Researcher: What surface does this 74-residue minibinder cover on its target, a probable molybdenum cofactor guanylyltransferase from Desulfitobacterium?

Target: MGAIVSQTLLPMTGIILAGGKSSRMGCNKAFIEWDGVPLIERSLAIFHRVFSEVVISSNHPELYANYDVQVIKDNYPNQGPLGGLEACLRVAHYDYTFFAACDMPLLNSDVIRFMAEEIDGKDILAPEIAGGFYPLHAYYHKSCLTVFEKQLLAHRLSLRDIFRLCSVHYLTEEDFKDFPEIQRYLSSVNTPQECLALRKQQLQ

Starting binder: MKKRLRKWSELNEGERRFVRMAASIAKKQGVLKEVLSDIETDEELDELLRKLKEAGAKSYYAAIYILLEEEVEQ

Modeller: It covers the target's helical face from Glu41 to Arg49, where Leu44 and Ala45 offer a nonpolar patch among charged and polar side chains. It also reaches the target's N-terminal stretch around Ser6 to Leu9 and its loop at Asn66 to Asp68. All structures and binding outcomes here are computed, with no experiment behind them. Each mutant is compared with the reference, the best design so far, which is initially the starting binder.

Researcher: What is your verdict on glutamine in place of Phe18: a help, a hindrance, or neither?

Modeller: A large hindrance to predicted binding. Phe18, in the binder's first helix, lies against the target's Leu44, Ala45 and His48. With glutamine, no reliable bound arrangement emerges. A flexible polar amide is probably a poor substitute for an aromatic ring over that patch.

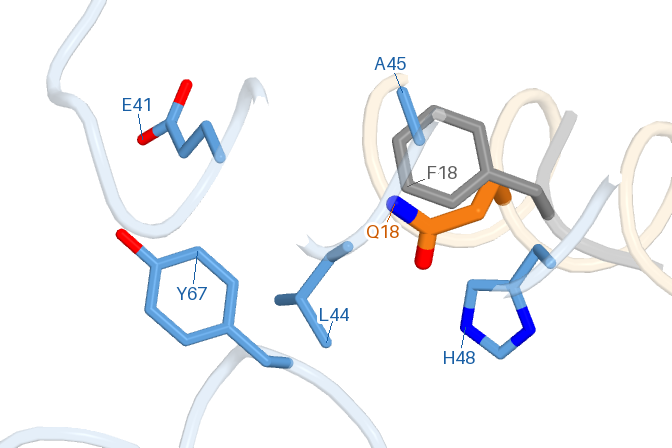
Glutamine (orange) in place of Phe18 (gray), with target residues including Leu44, Ala45 and His48 in blue. Throughout, dashed lines are the polar contacts of just the one model drawn; the discussion ignores those that don't recur across predictions.

Researcher: Does the mutant with threonine in place of Asn12 bind better or worse than the reference?

Modeller: Far worse, by prediction. From a binder loop, Asn12 hydrogen-bonds to the backbone of the target's Gln7 and Arg49 and rests against its Leu9. The mutant cannot be placed with confidence. Threonine is polar too, but its short, branched side chain probably cannot bridge those two target segments.

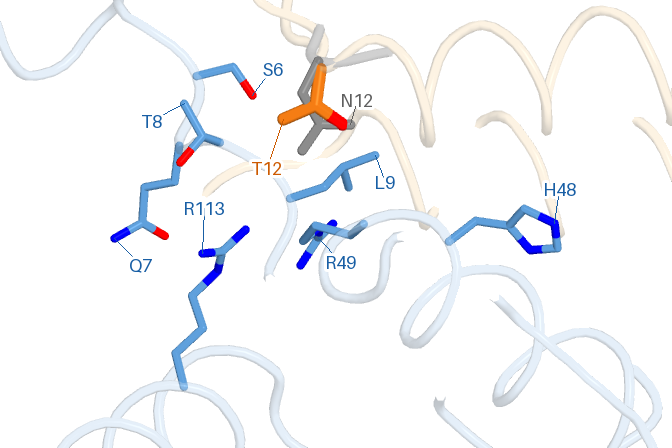
Threonine in place of Asn12, overlaid on the reference's pose, near target Gln7, Leu9 and Arg49.

Researcher: In what direction, if any, would isoleucine in place of Glu70 move binding?

Modeller: Predicted binding stays about where it is. Glu70, in a strand near the binder's end, only grazes the target's Ala3, and isoleucine makes no lasting contact. Little seems to be at stake there, and the reference keeps its glutamate.

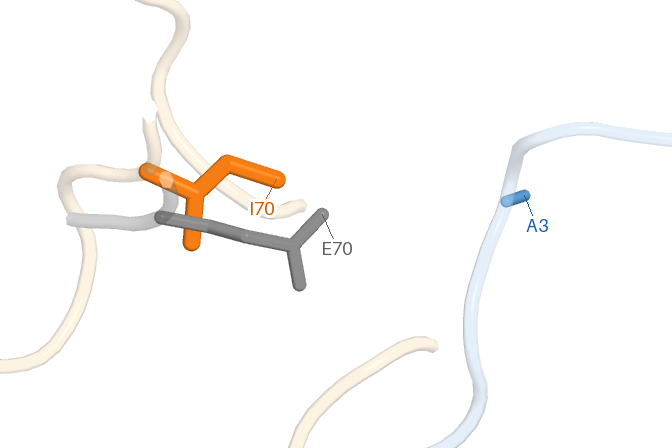
Isoleucine in place of Glu70, with target Ala3.

Researcher: Assume aspartate in place of Glu15. Is binding predicted to drop?

Modeller: Yes, it is predicted to drop sharply. Glu15, in the binder's first helix, lies along the target's Arg49 and forms a salt bridge with it. It also hydrogen-bonds to target Ser6 and, backbone to backbone, to His48. The mutant has no convincing bound structure. Aspartate keeps the charge but is one carbon shorter, which suggests that reach matters.

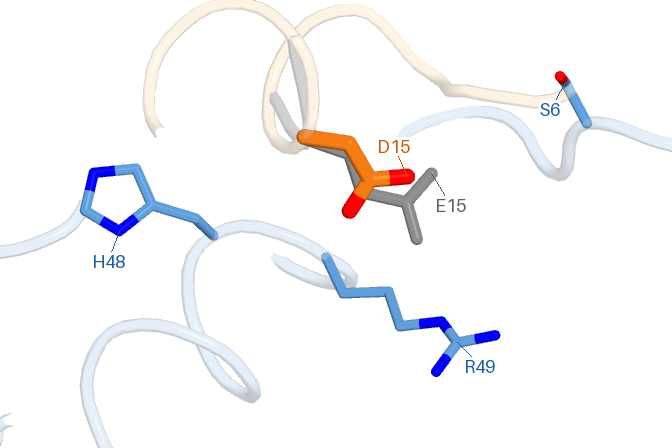
Aspartate in place of Glu15, with target Ser6, His48 and Arg49.

Researcher: Is tyrosine in place of Gly14 a help, a hindrance, or neither?

Modeller: A major hindrance, as modelled. Gly14, in the binder's first helix, just brushes the target's Leu9 and His48. With tyrosine, the binder's position becomes uncertain. Having no side chain probably lets the helix approach closely where a bulky ring would collide.

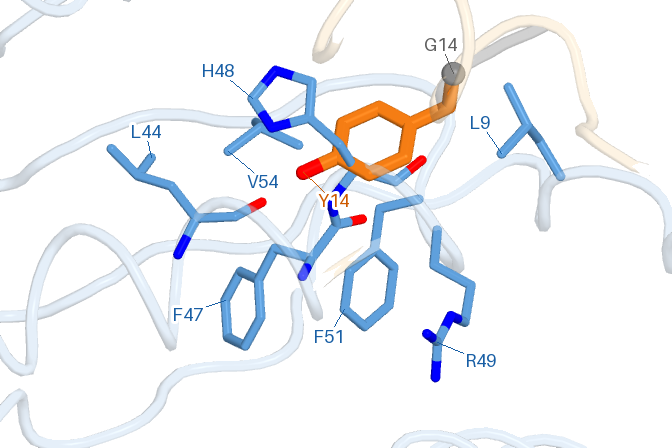
Tyrosine in place of Gly14, overlaid on the reference's pose, near target Leu9, Phe47, His48 and Phe51.

Researcher: How does the mutant with phenylalanine in place of Asn12 fare against the reference?

Modeller: Much worse; predicted binding falls steeply. A phenyl ring cannot make asparagine's hydrogen bonds to the target backbone at Gln7 and Arg49, and no dependable complex results. Offering the target's Leu9 a more hydrophobic neighbour apparently does not compensate.

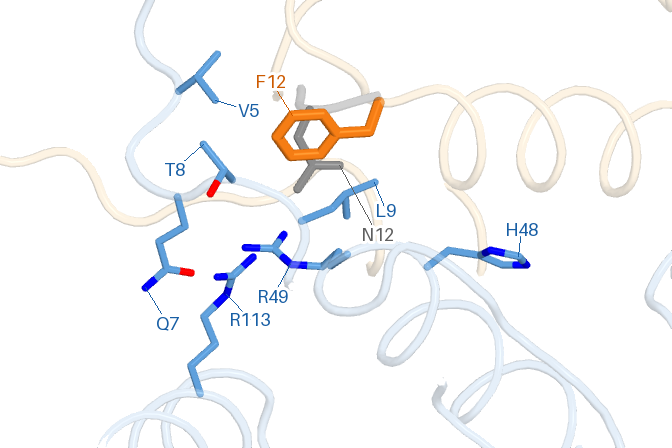
Phenylalanine in place of Asn12, with target Gln7, Leu9 and Arg49.

Researcher: Which way, if any, does arginine in place of Lys58 move binding?

Modeller: Upward, in the prediction. Lys58, in the binder's third helix, has no consistent partner on the target. Arginine rests against the target's Pro38 and forms a salt bridge with its Glu41, although binder Leu67 loses contact with target Ala45. The charge is unchanged, so arginine's longer reach and broad guanidinium group probably explain the gain. This mutant becomes the reference.

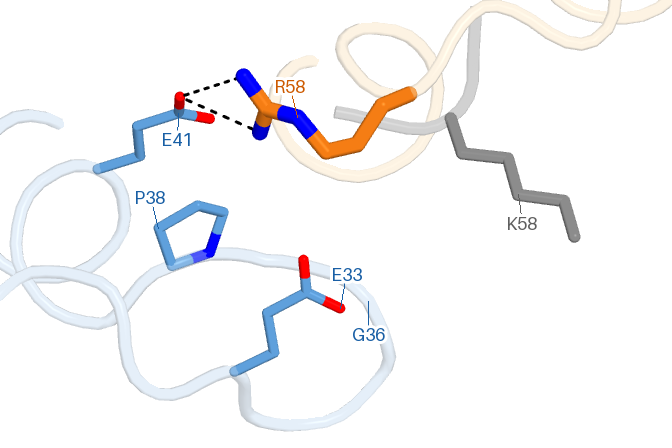
Arginine in place of Lys58, with target Pro38 and Glu41.

Researcher: Suppose the binder has isoleucine in place of Gln29. Does predicted binding drop?

Modeller: Yes, the predicted drop is large. Neither side chain at this position in the first helix keeps hold of the target, so the contacts do not explain the result.

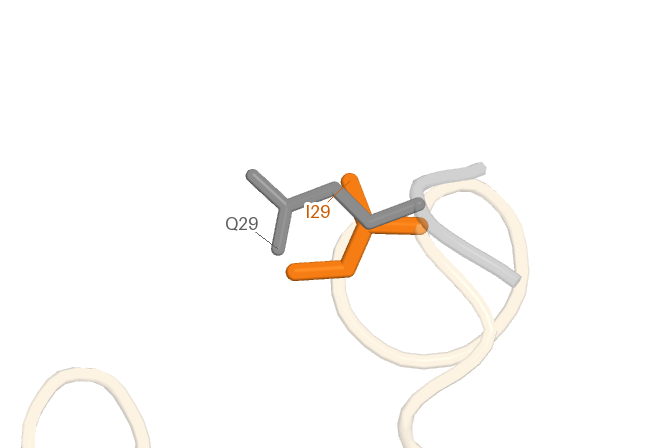
Isoleucine in place of Gln29, with no target residue close enough to show.

Researcher: What is the verdict on leucine in place of Ile66?

Modeller: A hindrance to predicted binding. In the reference, Ile66 in the binder's third helix sits against the target's Ala45. Leucine leans on target Arg42 instead, keeping the backbone hydrogen bond to Arg49, while binder Leu67 returns to Ala45. The two side chains are isomers, so the branching may determine how well this helix seats.

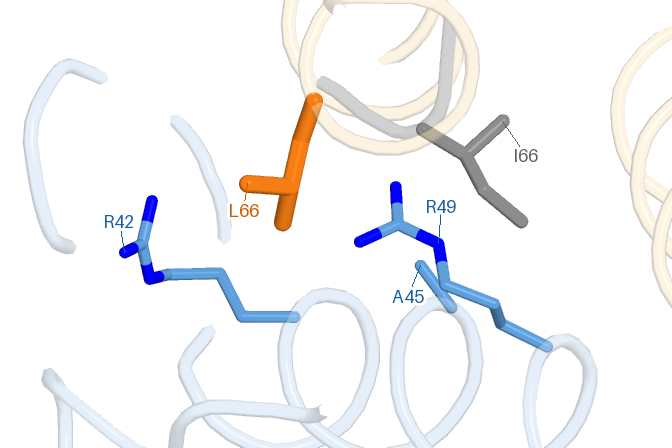
Leucine in place of Ile66, with target Arg42, Ala45 and Arg49.

Researcher: With glycine in place of Val31, does the mutant bind more or less tightly than the reference?

Modeller: Less tightly; modelled binding declines. Neither residue in this binder loop makes a sustained target contact, so the interface offers no direct explanation. Glycine might loosen the binder's own fold, but that is conjecture.

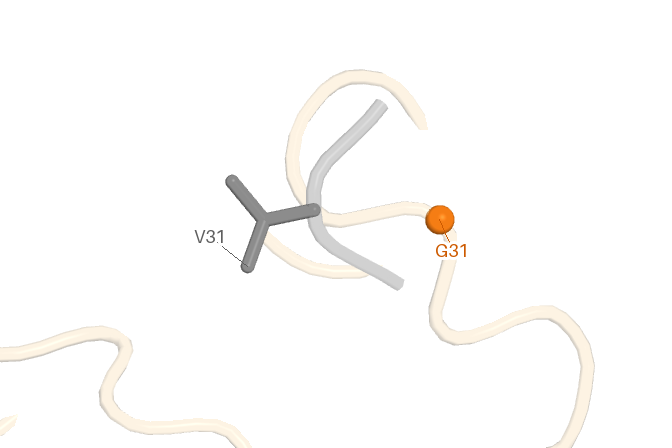
Glycine in place of Val31, with no target residue near enough to draw.

Researcher: In what direction, if any, does glutamine in place of Leu11 take binding?

Modeller: Downward, by prediction. Leu11, next to Asn12 in the binder's loop, only skims the target's Ser6, and glutamine similarly skims its Val5. Such faint contacts explain little. Leucine may help hold the loop in shape.

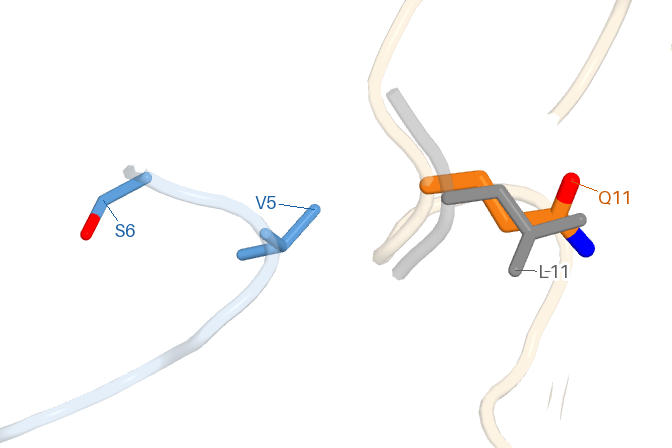
Glutamine in place of Leu11, with target Val5 and Ser6.

Researcher: Assume valine in place of Asn12. Is binding expected to fall?

Modeller: Yes, it is expected to fall a long way. In this reference, Asn12 touches the target's Ser6 and Leu9 and still bonds to its backbone at Gln7 and Arg49. Valine's side chain cannot hydrogen-bond, and the mutant has no trustworthy placement. Together with threonine and phenylalanine, this points to a need for the amide's particular geometry.

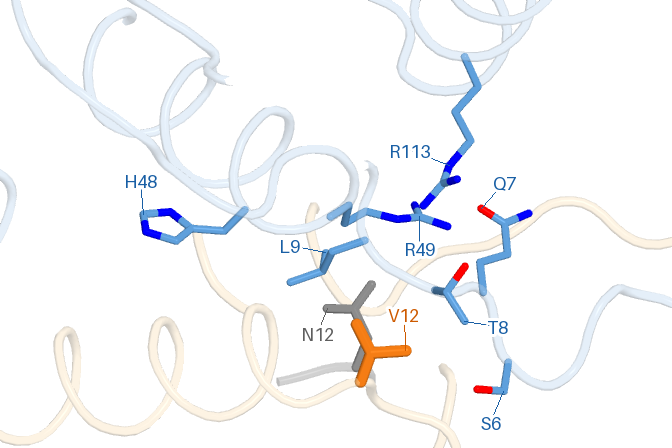
Valine in place of Asn12, with target Ser6, Gln7, Leu9 and Arg49.

Researcher: Does tyrosine in place of Leu11 help, hinder, or do neither?

Modeller: It greatly hinders predicted binding. Leucine's light touch on target Ser6 disappears, and tyrosine finds no stable partner. Elsewhere, binder Ile66 loses its backbone hydrogen bond to target Arg49, while binder Leu67 gains contact with target Ala45. Since both glutamine and tyrosine fare worse, leucine may fit the binder's own structure in a way that positions its interface.

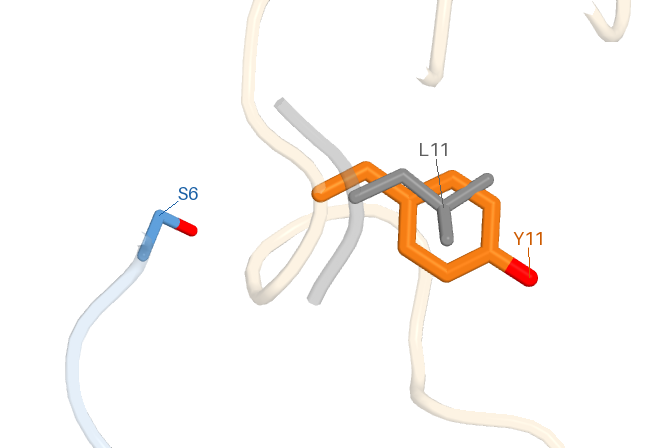
Tyrosine in place of Leu11, with target Ser6.

Researcher: Does the mutant with methionine in place of Ala22 bind better or worse?

Modeller: Better; predicted binding improves. Ala22, in the binder's first helix, has no regular target contact, and methionine only grazes the target's Glu41. However, binder Arg58 gains a salt bridge with target Asp35 and a hydrogen bond to that residue's backbone, and binder Ala63 settles against target Val37. The longer side chain may act indirectly, adjusting how the third helix meets that target loop. This mutant, which retains Arg58, becomes the reference.

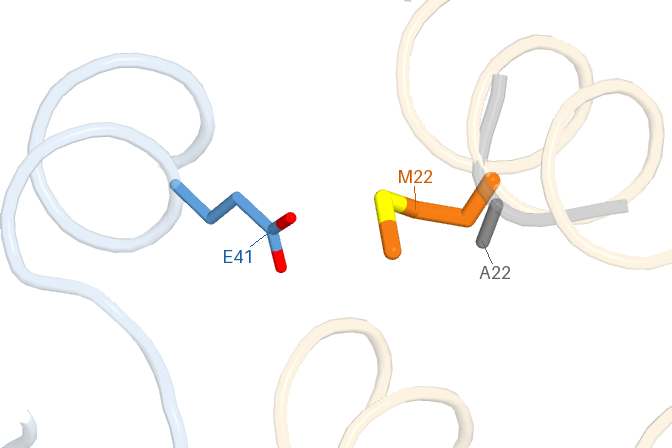
Methionine in place of Ala22, with target Glu41.

Researcher: Which way, if any, would valine in place of Ile25 shift binding?

Modeller: Neither way; it is predicted to stay about level. From the binder's first helix, both side chains lie against the target's Asn66 and Tyr67, so the smaller one seems sufficient. Binder Glu10 loses a backbone hydrogen bond with target Ser6, at no evident cost. The reference keeps Ile25.

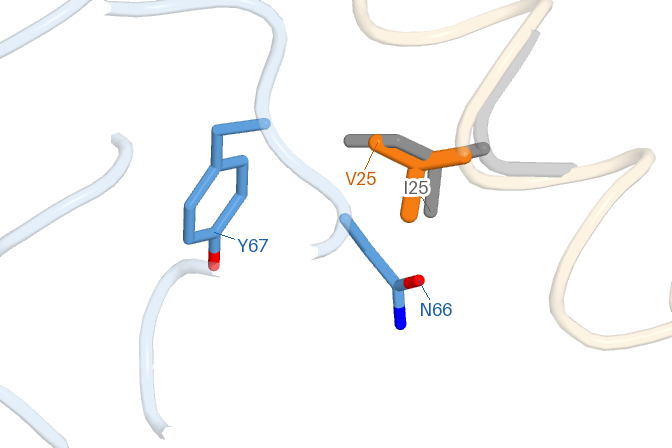
Valine in place of Ile25, with target Asn66 and Tyr67.

Researcher: Which design comes out best overall?

Modeller: The one with arginine in place of Lys58 and methionine in place of Ala22. Its interface is modelled with confidence, and its predicted binding is far better than the starting binder's.

Final binder: MKKRLRKWSELNEGERRFVRMMASIAKKQGVLKEVLSDIETDEELDELLRKLKEAGARSYYAAIYILLEEEVEQ

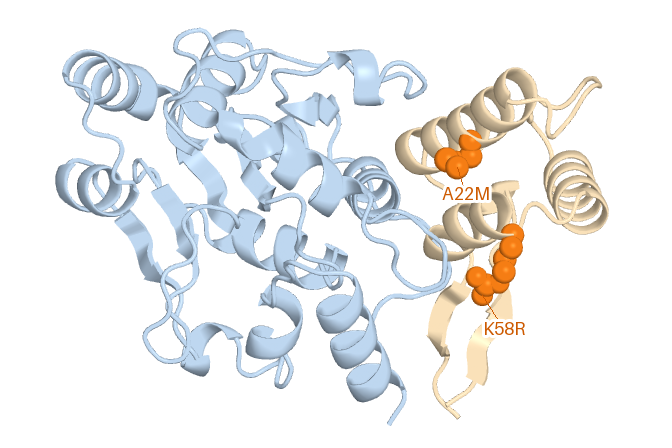
The whole final complex, with the target pale blue, the binder pale orange, and the binder's Met22 and Arg58 side chains as orange spheres.

Researcher: What does this target want from a binder?

Modeller: The predictions favor a closely fitted core: asparagine at binder position 12 to bond with the target's backbone, glutamate at 15 to reach its Arg49, and phenylalanine at 18 to cover its Leu44, Ala45 and His48. Around that core, they favor hydrophobic Ile66 and Leu67 against the target helix, and isoleucine or valine at 25 against the target's Asn66 and Tyr67. Arginine at 58 suits the target's acidic residues, pairing with Glu41 or, once methionine occupies 22, with Asp35.

They argue against replacing the binder's Asn12, shortening Glu15, making Phe18 polar, putting a large ring at Gly14, or changing the branching of Ile66. They also favor keeping its Leu11, Gln29 and Val31, where the mutations tried lower predicted binding despite little or no contact with the target.